# A nanobody against a YozE family protein

The surface we cover belongs to a YozE family protein from Paraburkholderia: an N-terminal strand, an adjoining hydrophobic loop and parts of nearby helices.

Target: MSVNMVISFQTWIRTQTERDDPVGRLARDVSVDDRAPEGIWKANWLDYLMLRNASLVAMAAFEEAWREYRVLFLDKYR

Starting nanobody: QVQLQESGGGLVQPGGSLTLSCAASGYTSSLYESGWFRQAPGKENEGVAAINLRSGSTTYADSVKGRFTISRDNAKDTVYLRMNSLKPEDTAIYYCASLRKSSIGGLLEVYWGQGTQVTVSS

Modelled complex:
């Protein structure tokens, strides 16, 4: 039984707004949207992005951002 | 604190069914979301299903939609994952997770169980 103190993906991505790449663009778009998902579940974010008709570029940026987030915060039992 | 105990894993043939349980004990009243992750050797940790404990709203990974159902029994502080039409690729250790918001905005307390093995094999 363990507990991790984890920032949410929403909180983490908001720290990425200065990036000069597609993840940075995603970060800036998410930072102005108060409907962005909370929590640690990728599927909530995929549903959110699909409902907003995210472009293929935005979806690819999300996949890269999620991979970075998972490695940093969710891969705790390797 | 919160303790999570998974149960219900085991060996099952392709096409079979299992139901996993995650019983929460301790200070559970402020938990707001629970769900399941899984990890197979050499693969990324995958969020499988989640349920909002207040609204009952659910979400599922595409790989399990239509086959898995997450539910909650509020009286027992227990979350269930009913897994039907199991495939070899569902073989993994399944971990229960429950979330509480901390006093620091944007910071979550994520409680993990120790995992339960699900093996789908002929």
């Amino acid at each position: 039984m363990s507990v991790n103190m984890v920032i949410s993906f929403q909180t983490w991505i908001r720290t990425q707004t200065e990036r000069d790449d597609p993840v940075g663009r995603l970060a800036r778009d998410v930072s102005v949207d108060d409907r962005a998902p909370e929590g640690i579940w990728k599927a909530n974010w995929l549903d959110y992005l699909m409902l907003r008709n995210a472009s293929l570029v935005a979806m690819a940026a999300f996949e890269e951002a999620w991979r970075e987030y998972r490695v940093l915060f969710l891969d705790k039992y390797r | 604190q919160v303790q999570l105990q998974e149960s219900g894993g085991g060996l099952v043939q392709p096409g079979g069914s299992l139901t996993l349980s995650c019983a929460a004990s301790g200070y559970t009243s402020s938990l707001y979301e629970s769900g399941w992750f899984r990890q197979a050797p050499g693969k990324e940790n995958e969020g499988v299903a989640a349920i909002n404990l207040r609204s009952g709203s659910t979400t599922y990974a595409d790989s399990v939609k239509g086959r898995f159902t997450i539910s909650r029994d509020n009286a027992k502080d227990t979350v269930y994952l009913r897994m039907n039409s199991l495939k070899p690729e569902d073989t993994a250790i399944y971990y229960c997770a429950s979330l509480r918001k901390s006093s620091i905005g944007g910071l979550l307390e994520v409680y993990w169980g120790q995992g339960t093995q699900v093996t789908v094999s002929s």

The nanobody's CDR3 runs along that strand, its backbone pairing with the target's, while CDR1, CDR2 and framework residues gather around target I40 and W41. Numbering is sequential along each chain, not by an antibody scheme.

All structures and outcomes here are computed, and none has been checked by experiment. Mutations are always in the nanobody, and we compare each variant with the parent, the best design so far.

## 1. G106→D

G106 in CDR3 hydrogen-bonds through its backbone to target S8 and T11. With aspartate, predicted binding is essentially unchanged. D106 rests against T11 without those bonds, perhaps an even trade. We keep the parent.

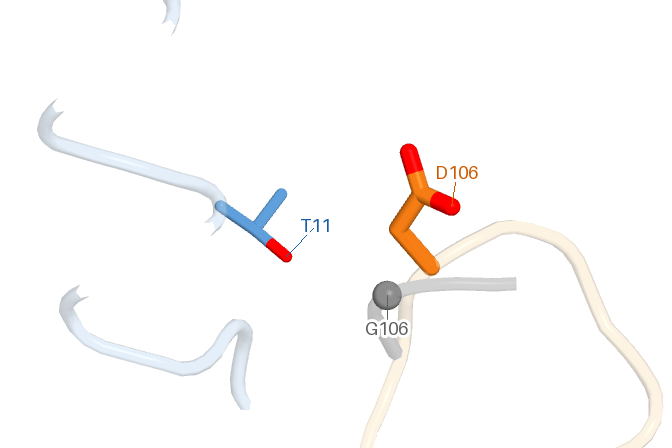
G106→D beside target T11, with the old side chain gray, the new one orange and target residues blue. The close-ups each come from a single predicted structure, whose polar contacts are dashed; only those that persist from model to model count as bonds in the text.

## 2. V110→P

V110 in CDR3 pairs its backbone with target N4 and contacts V6 and I40. Proline is predicted to weaken binding, and no reliable pose emerges. It lacks an amide hydrogen, so it probably disrupts the strand pairing.

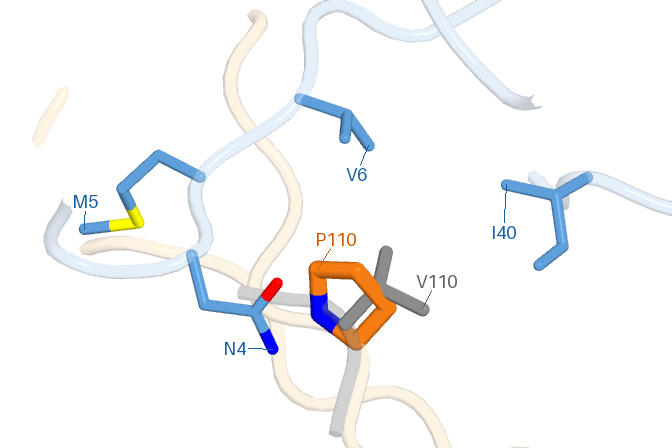
V110→P with target N4, M5, V6 and I40.

## 3. L107→G + V110→Y

L107 lies across target M5, V6 and I7, while V110 faces V6 and I40. The modelled interaction gets much weaker, and the nanobody cannot be placed with confidence. Glycine removes a hydrophobic side chain and tyrosine may crowd its site; either could be responsible.

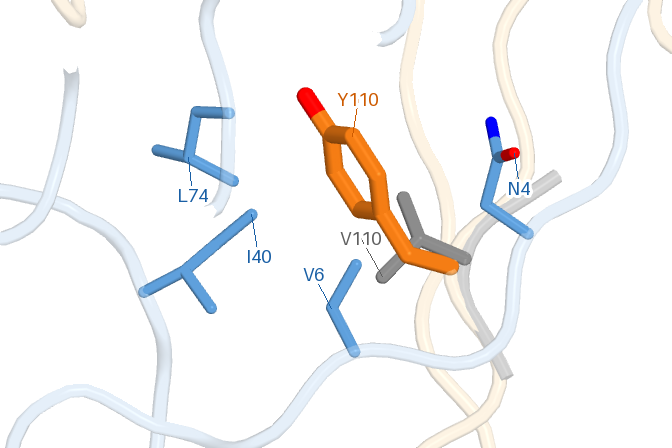
V110→Y with target N4, V6, I40 and L74.

## 4. S102→K

S102 in CDR3 only grazes target M5. The modelled interface holds steady with lysine. The longer side chain settles against M5, but binder L107 loses target V6 and I7, possibly cancelling any gain. The parent stays.

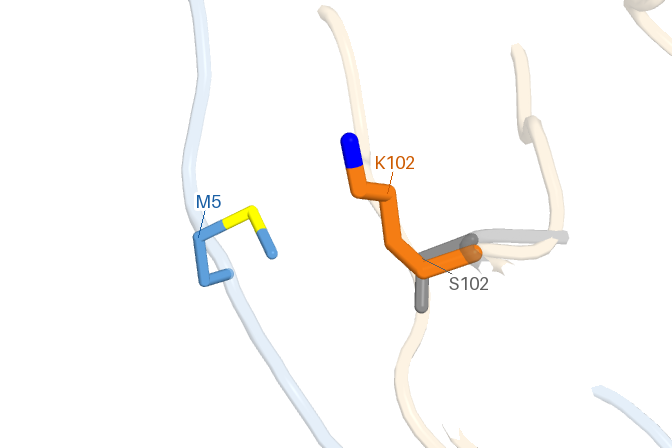
S102→K beside target M5.

## 5. T59→N + V110→L

T59 in CDR2 touches target A43 and N44 and hydrogen-bonds to D47; V110 sits against target V6 and I40. Together, the mutations are predicted to strengthen binding, and this variant becomes the parent.

N59 hydrogen-bonds to target N44 instead, and L110 keeps valine's contacts and backbone pairing. Binder N45 also gains a hydrogen bond to the backbone of target L74. Leucine may fill the hydrophobic site better, but we cannot divide the credit.

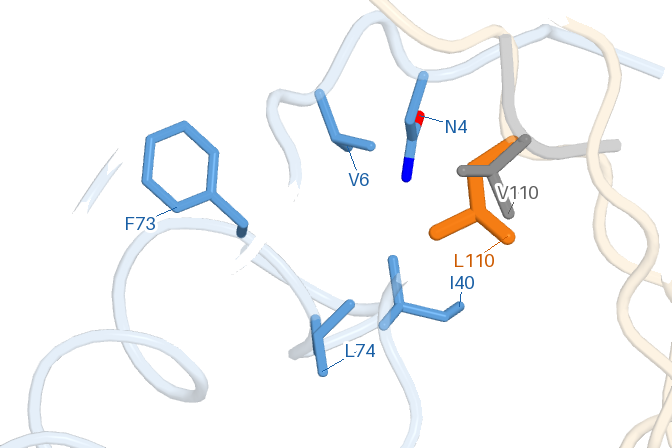
V110→L with target N4, V6, I40, F73 and L74.

## 6. L108→F + L110→P

Both CDR3 leucines pair with the target strand: L108 with V6, also touching S8, and L110 with N4. The modelled interface deteriorates sharply. F108 keeps its backbone bond, but P110 loses both the N4 bond and its contact with I40. That fits our earlier proline result, though phenylalanine may contribute.

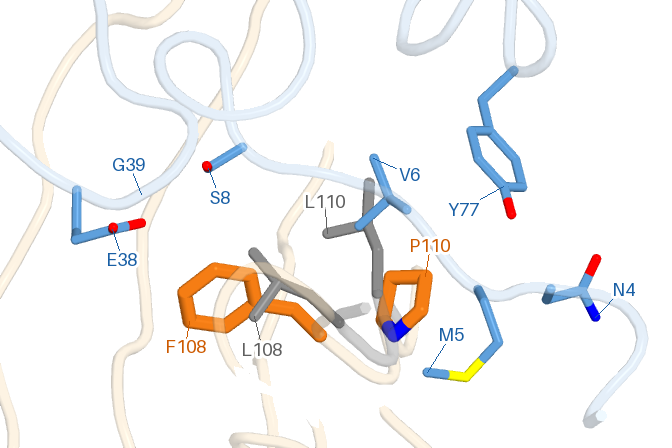
L108→F + L110→P with target N4, M5, V6, S8 and G39.

## 7. L110→I + Y111→R

L110 contacts target V6 and I40, and its CDR3 neighbor Y111 leans on target V3. This pair is predicted to weaken binding greatly. Both replacements retain the old partners, so the contacts do not explain the loss.

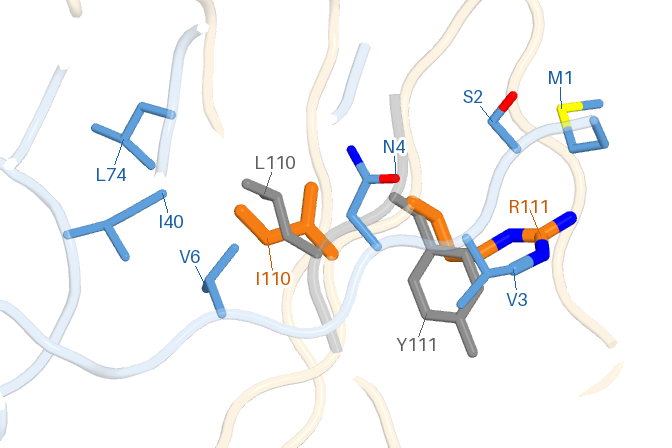
L110→I + Y111→R with target V3, N4, V6 and I40.

## 8. A50→M

A50 in CDR2 offers just a methyl group to target W41. With methionine, the modelled interaction gets stronger, and we carry it forward. M50 meets the same tryptophan, and its long, flexible side chain probably covers the ring more fully. Binder N59 also gains a hydrogen bond to target D47.

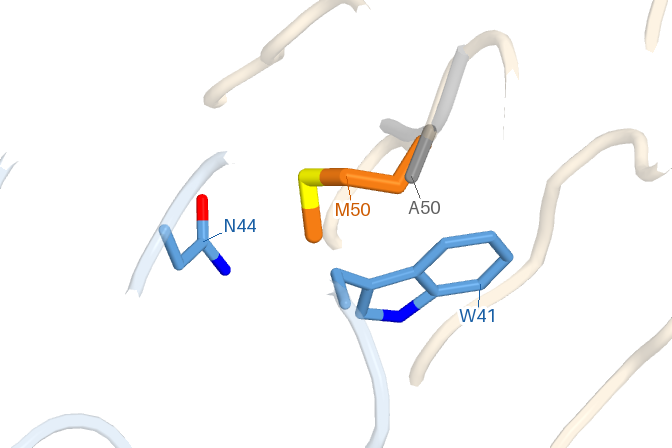
A50→M with target W41 and N44.

## 9. E33→I + E109→H

E33 in CDR1 hydrogen-bonds to target W41, and E109 in CDR3 touches target M5. Predicted binding becomes far weaker.

I33 contacts target E38 and W41, while H109 contacts V3 and M5. Isoleucine cannot replace glutamate's side-chain hydrogen bond; W41 instead bonds to the binder backbone at W36 and A49, and framework contacts with target L74 disappear. That rearrangement may be costly, although neither mutation is isolated.

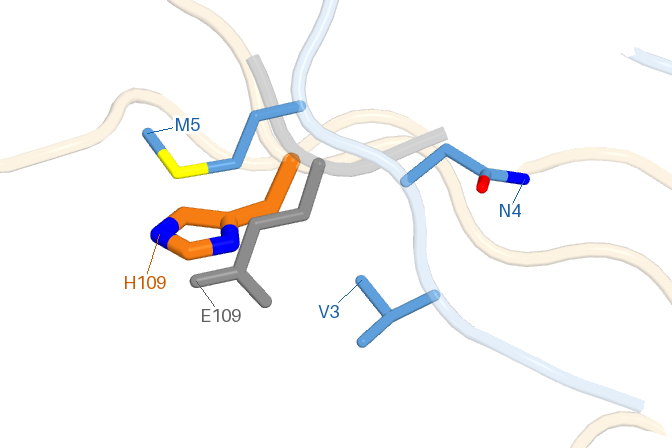
E109→H with target V3, N4 and M5.

## 10. G106→D + E109→I

In this parent, G106 only brushes target V6, I7, S8 and T11, while E109 touches M5. The modelled interface improves, and both mutations go forward. D106 rests against T11, whereas I109 merely skims V3 and N4. Aspartate alone made no difference earlier, and these modest contacts offer no clear explanation.

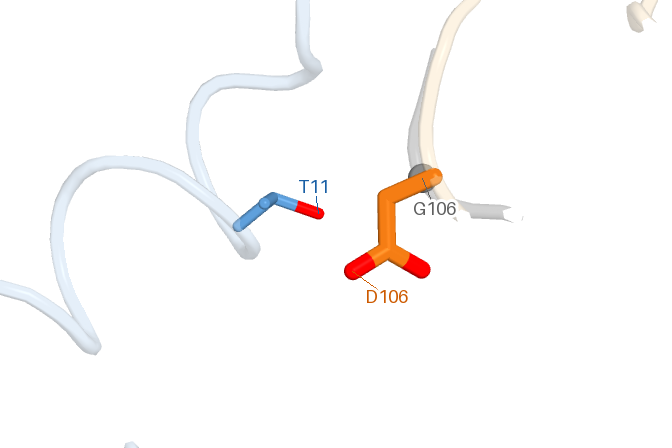
G106→D beside target T11.

## 11. L108→I + Y111→H

L108 pairs with target V6 and touches S8; Y111 lies against target V3. The modelled interaction gets weaker. I108 keeps the pairing and adds side-chain contact with V6, and H111 still reaches V3. The smaller, more polar ring may cover it less well, but this variant cannot separate the two effects.

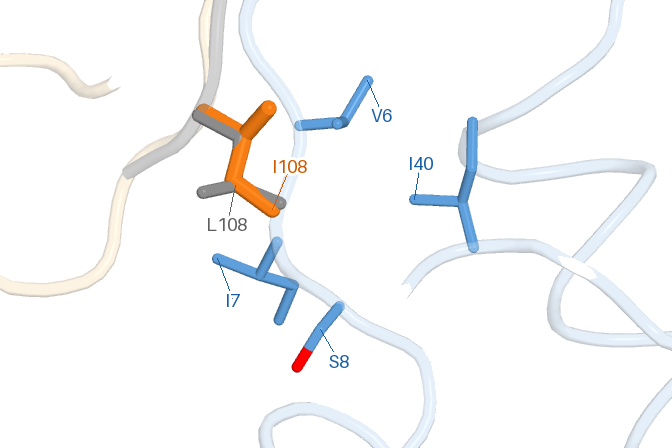
L108→I with target V6, I7, S8 and I40.

## 12. Y111→R

Now only Y111, the partner of target V3, changes. Arginine is predicted to weaken binding severely, leaving no dependable pose. A flexible, charged side chain is probably a poor substitute for a broad ring beside valine. This mutation could also account for the loss in variant 7.

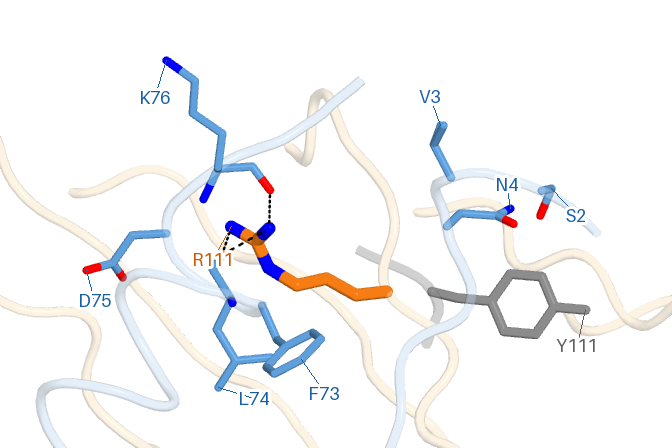
Y111→R with target S2, V3, N4 and nearby F73 to K76.

## 13. L107→M

L107 now makes only glancing contact with target M5, V6 and I7. Methionine leaves predicted binding about where it was. It lies more closely against all three, which suggests that extra contact here counts for little. We retain leucine.

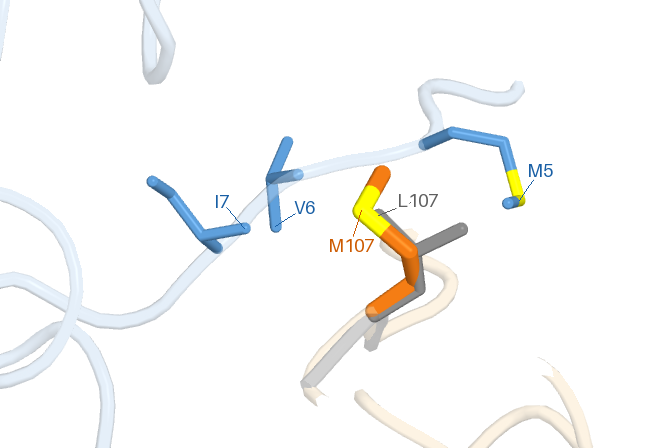
L107→M with target M5, V6 and I7.

## 14. L99→Y + D106→A

L99 in CDR3 contacts target I40, and D106 contacts target T11. The modelled interaction is about as strong as before, so the parent stays. Y99 keeps I40 and adds G39, while A106 still touches T11. Unless the effects cancel, position 106 does not need its charge.

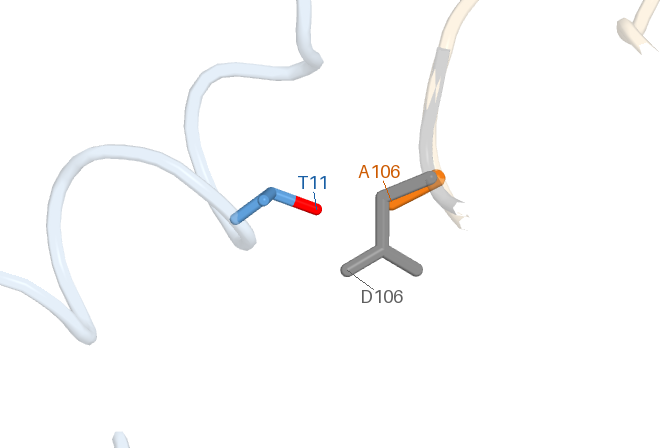
D106→A beside target T11.

## 15. S102→A + L108→I

S102 has no lasting target contact, while L108 pairs with target V6 and touches S8. We see no real change in the modelled interface and keep the parent. A102 stays out of contact, and I108 preserves the pairing while leaning on V6 and S8. Isoleucine thus seems tolerated, pointing toward histidine as the problem in variant 11.

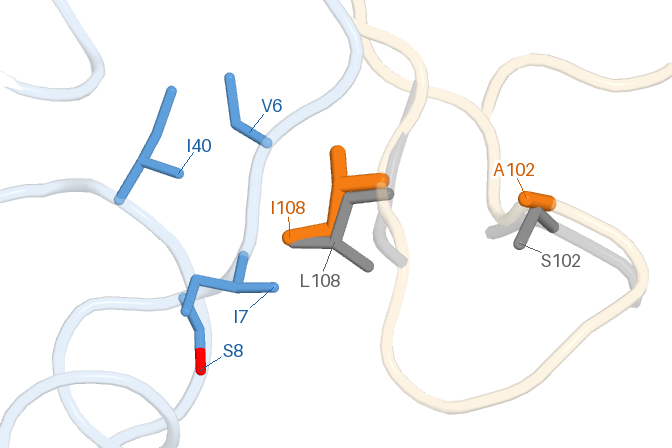
S102→A + L108→I with target V6, I7, S8 and I40.

## 16. I109→E

I109 skims target V3 and N4, and this mutation restores the starting glutamate. Predicted binding hardly moves, and the parent stays. E109 regains contact with target M5. Neither half of variant 10 appears decisive alone, so its gain remains unexplained.

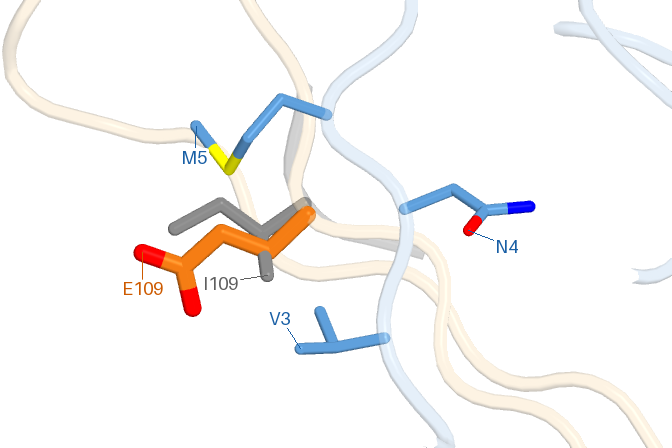
I109→E with target V3, N4 and M5.

## 17. Y111→H

Here histidine alone replaces the tyrosine lying against target V3. It is predicted to weaken binding, though less drastically than arginine. H111 keeps the V3 contact. The order of tyrosine, histidine, then arginine suggests a preference for a large, uncharged aromatic ring.

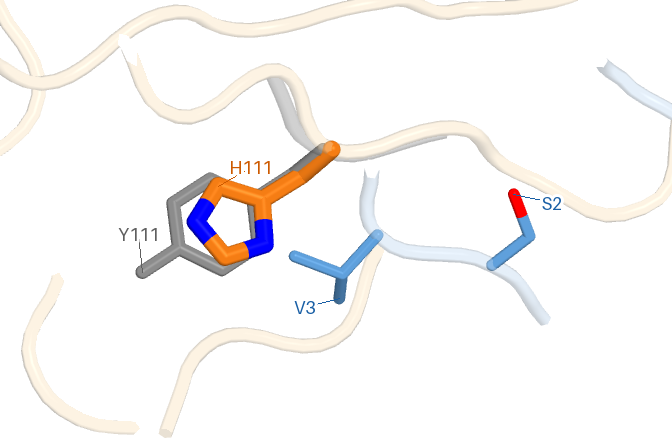
Y111→H with target S2 and V3.

## 18. S34→M + M50→N

S34 in CDR1 grazes target W41, while M50 lies directly against it. The modelled interface deteriorates. M34 stays at the margin, and N50 touches W41 and adds a hydrogen bond to target N44. That bond may not repay the loss of hydrophobic cover, consistent with variant 8, although M34 could share the blame.

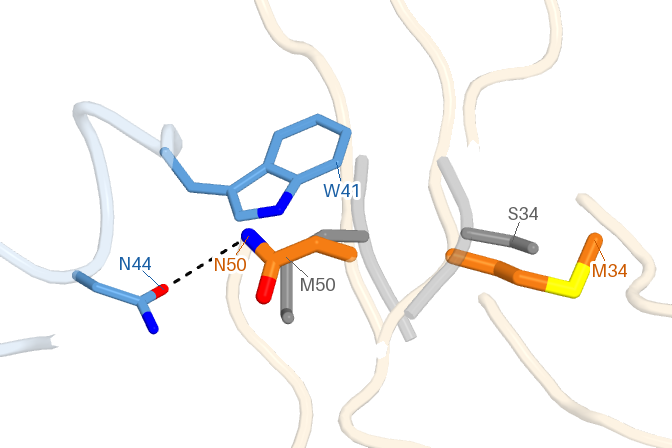
S34→M + M50→N with target W41 and N44.

## What this target wants

The best design is variant 10, carrying A50→M + T59→N + G106→D + E109→I + V110→L. Its interface is modelled with confidence, and it is predicted to bind far more strongly than the start.

Final nanobody: QVQLQESGGGLVQPGGSLTLSCAASGYTSSLYESGWFRQAPGKENEGVAMINLRSGSTNYADSVKGRFTISRDNAKDTVYLRMNSLKPEDTAIYYCASLRKSSIGDLLILYWGQGTQVTVSS

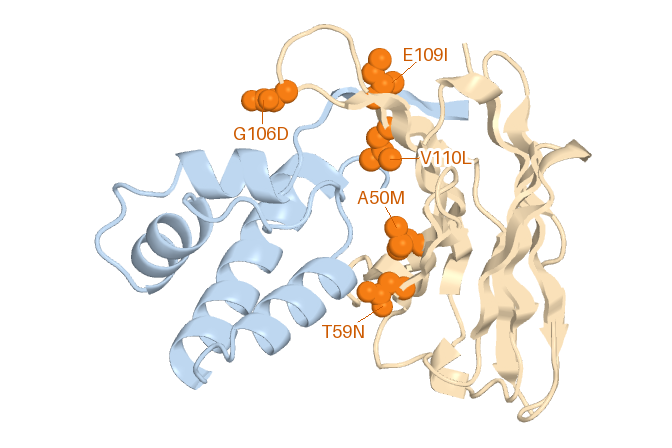
The final complex, with the target pale blue, the binder pale orange and side chains that differ from the start as orange spheres.

The predictions favor an unbroken strand pairing, with binder positions 108, 110 and 112 bonded to target V6, N4 and S2. They favor an aliphatic side chain at 108, leucine at 110 against target V6 and I40, and tyrosine at 111 against target V3.

Around target W41, they favor hydrophobic methionine at binder position 50, the only gain traced to a single mutation. The best design also keeps E33 bonded to W41, polar N59 bonded to target N44 and D47, and two framework contacts never varied: F37 against target I40, W41 and L74, and a salt bridge from binder E44 to target R70.

Binder positions 102, 106, 107 and 109 appear more forgiving. The predictions argue against proline at 110 and arginine or histidine at 111 and, less certainly, against tyrosine at 110, a polar residue at 50 or a hydrophobic one at 33.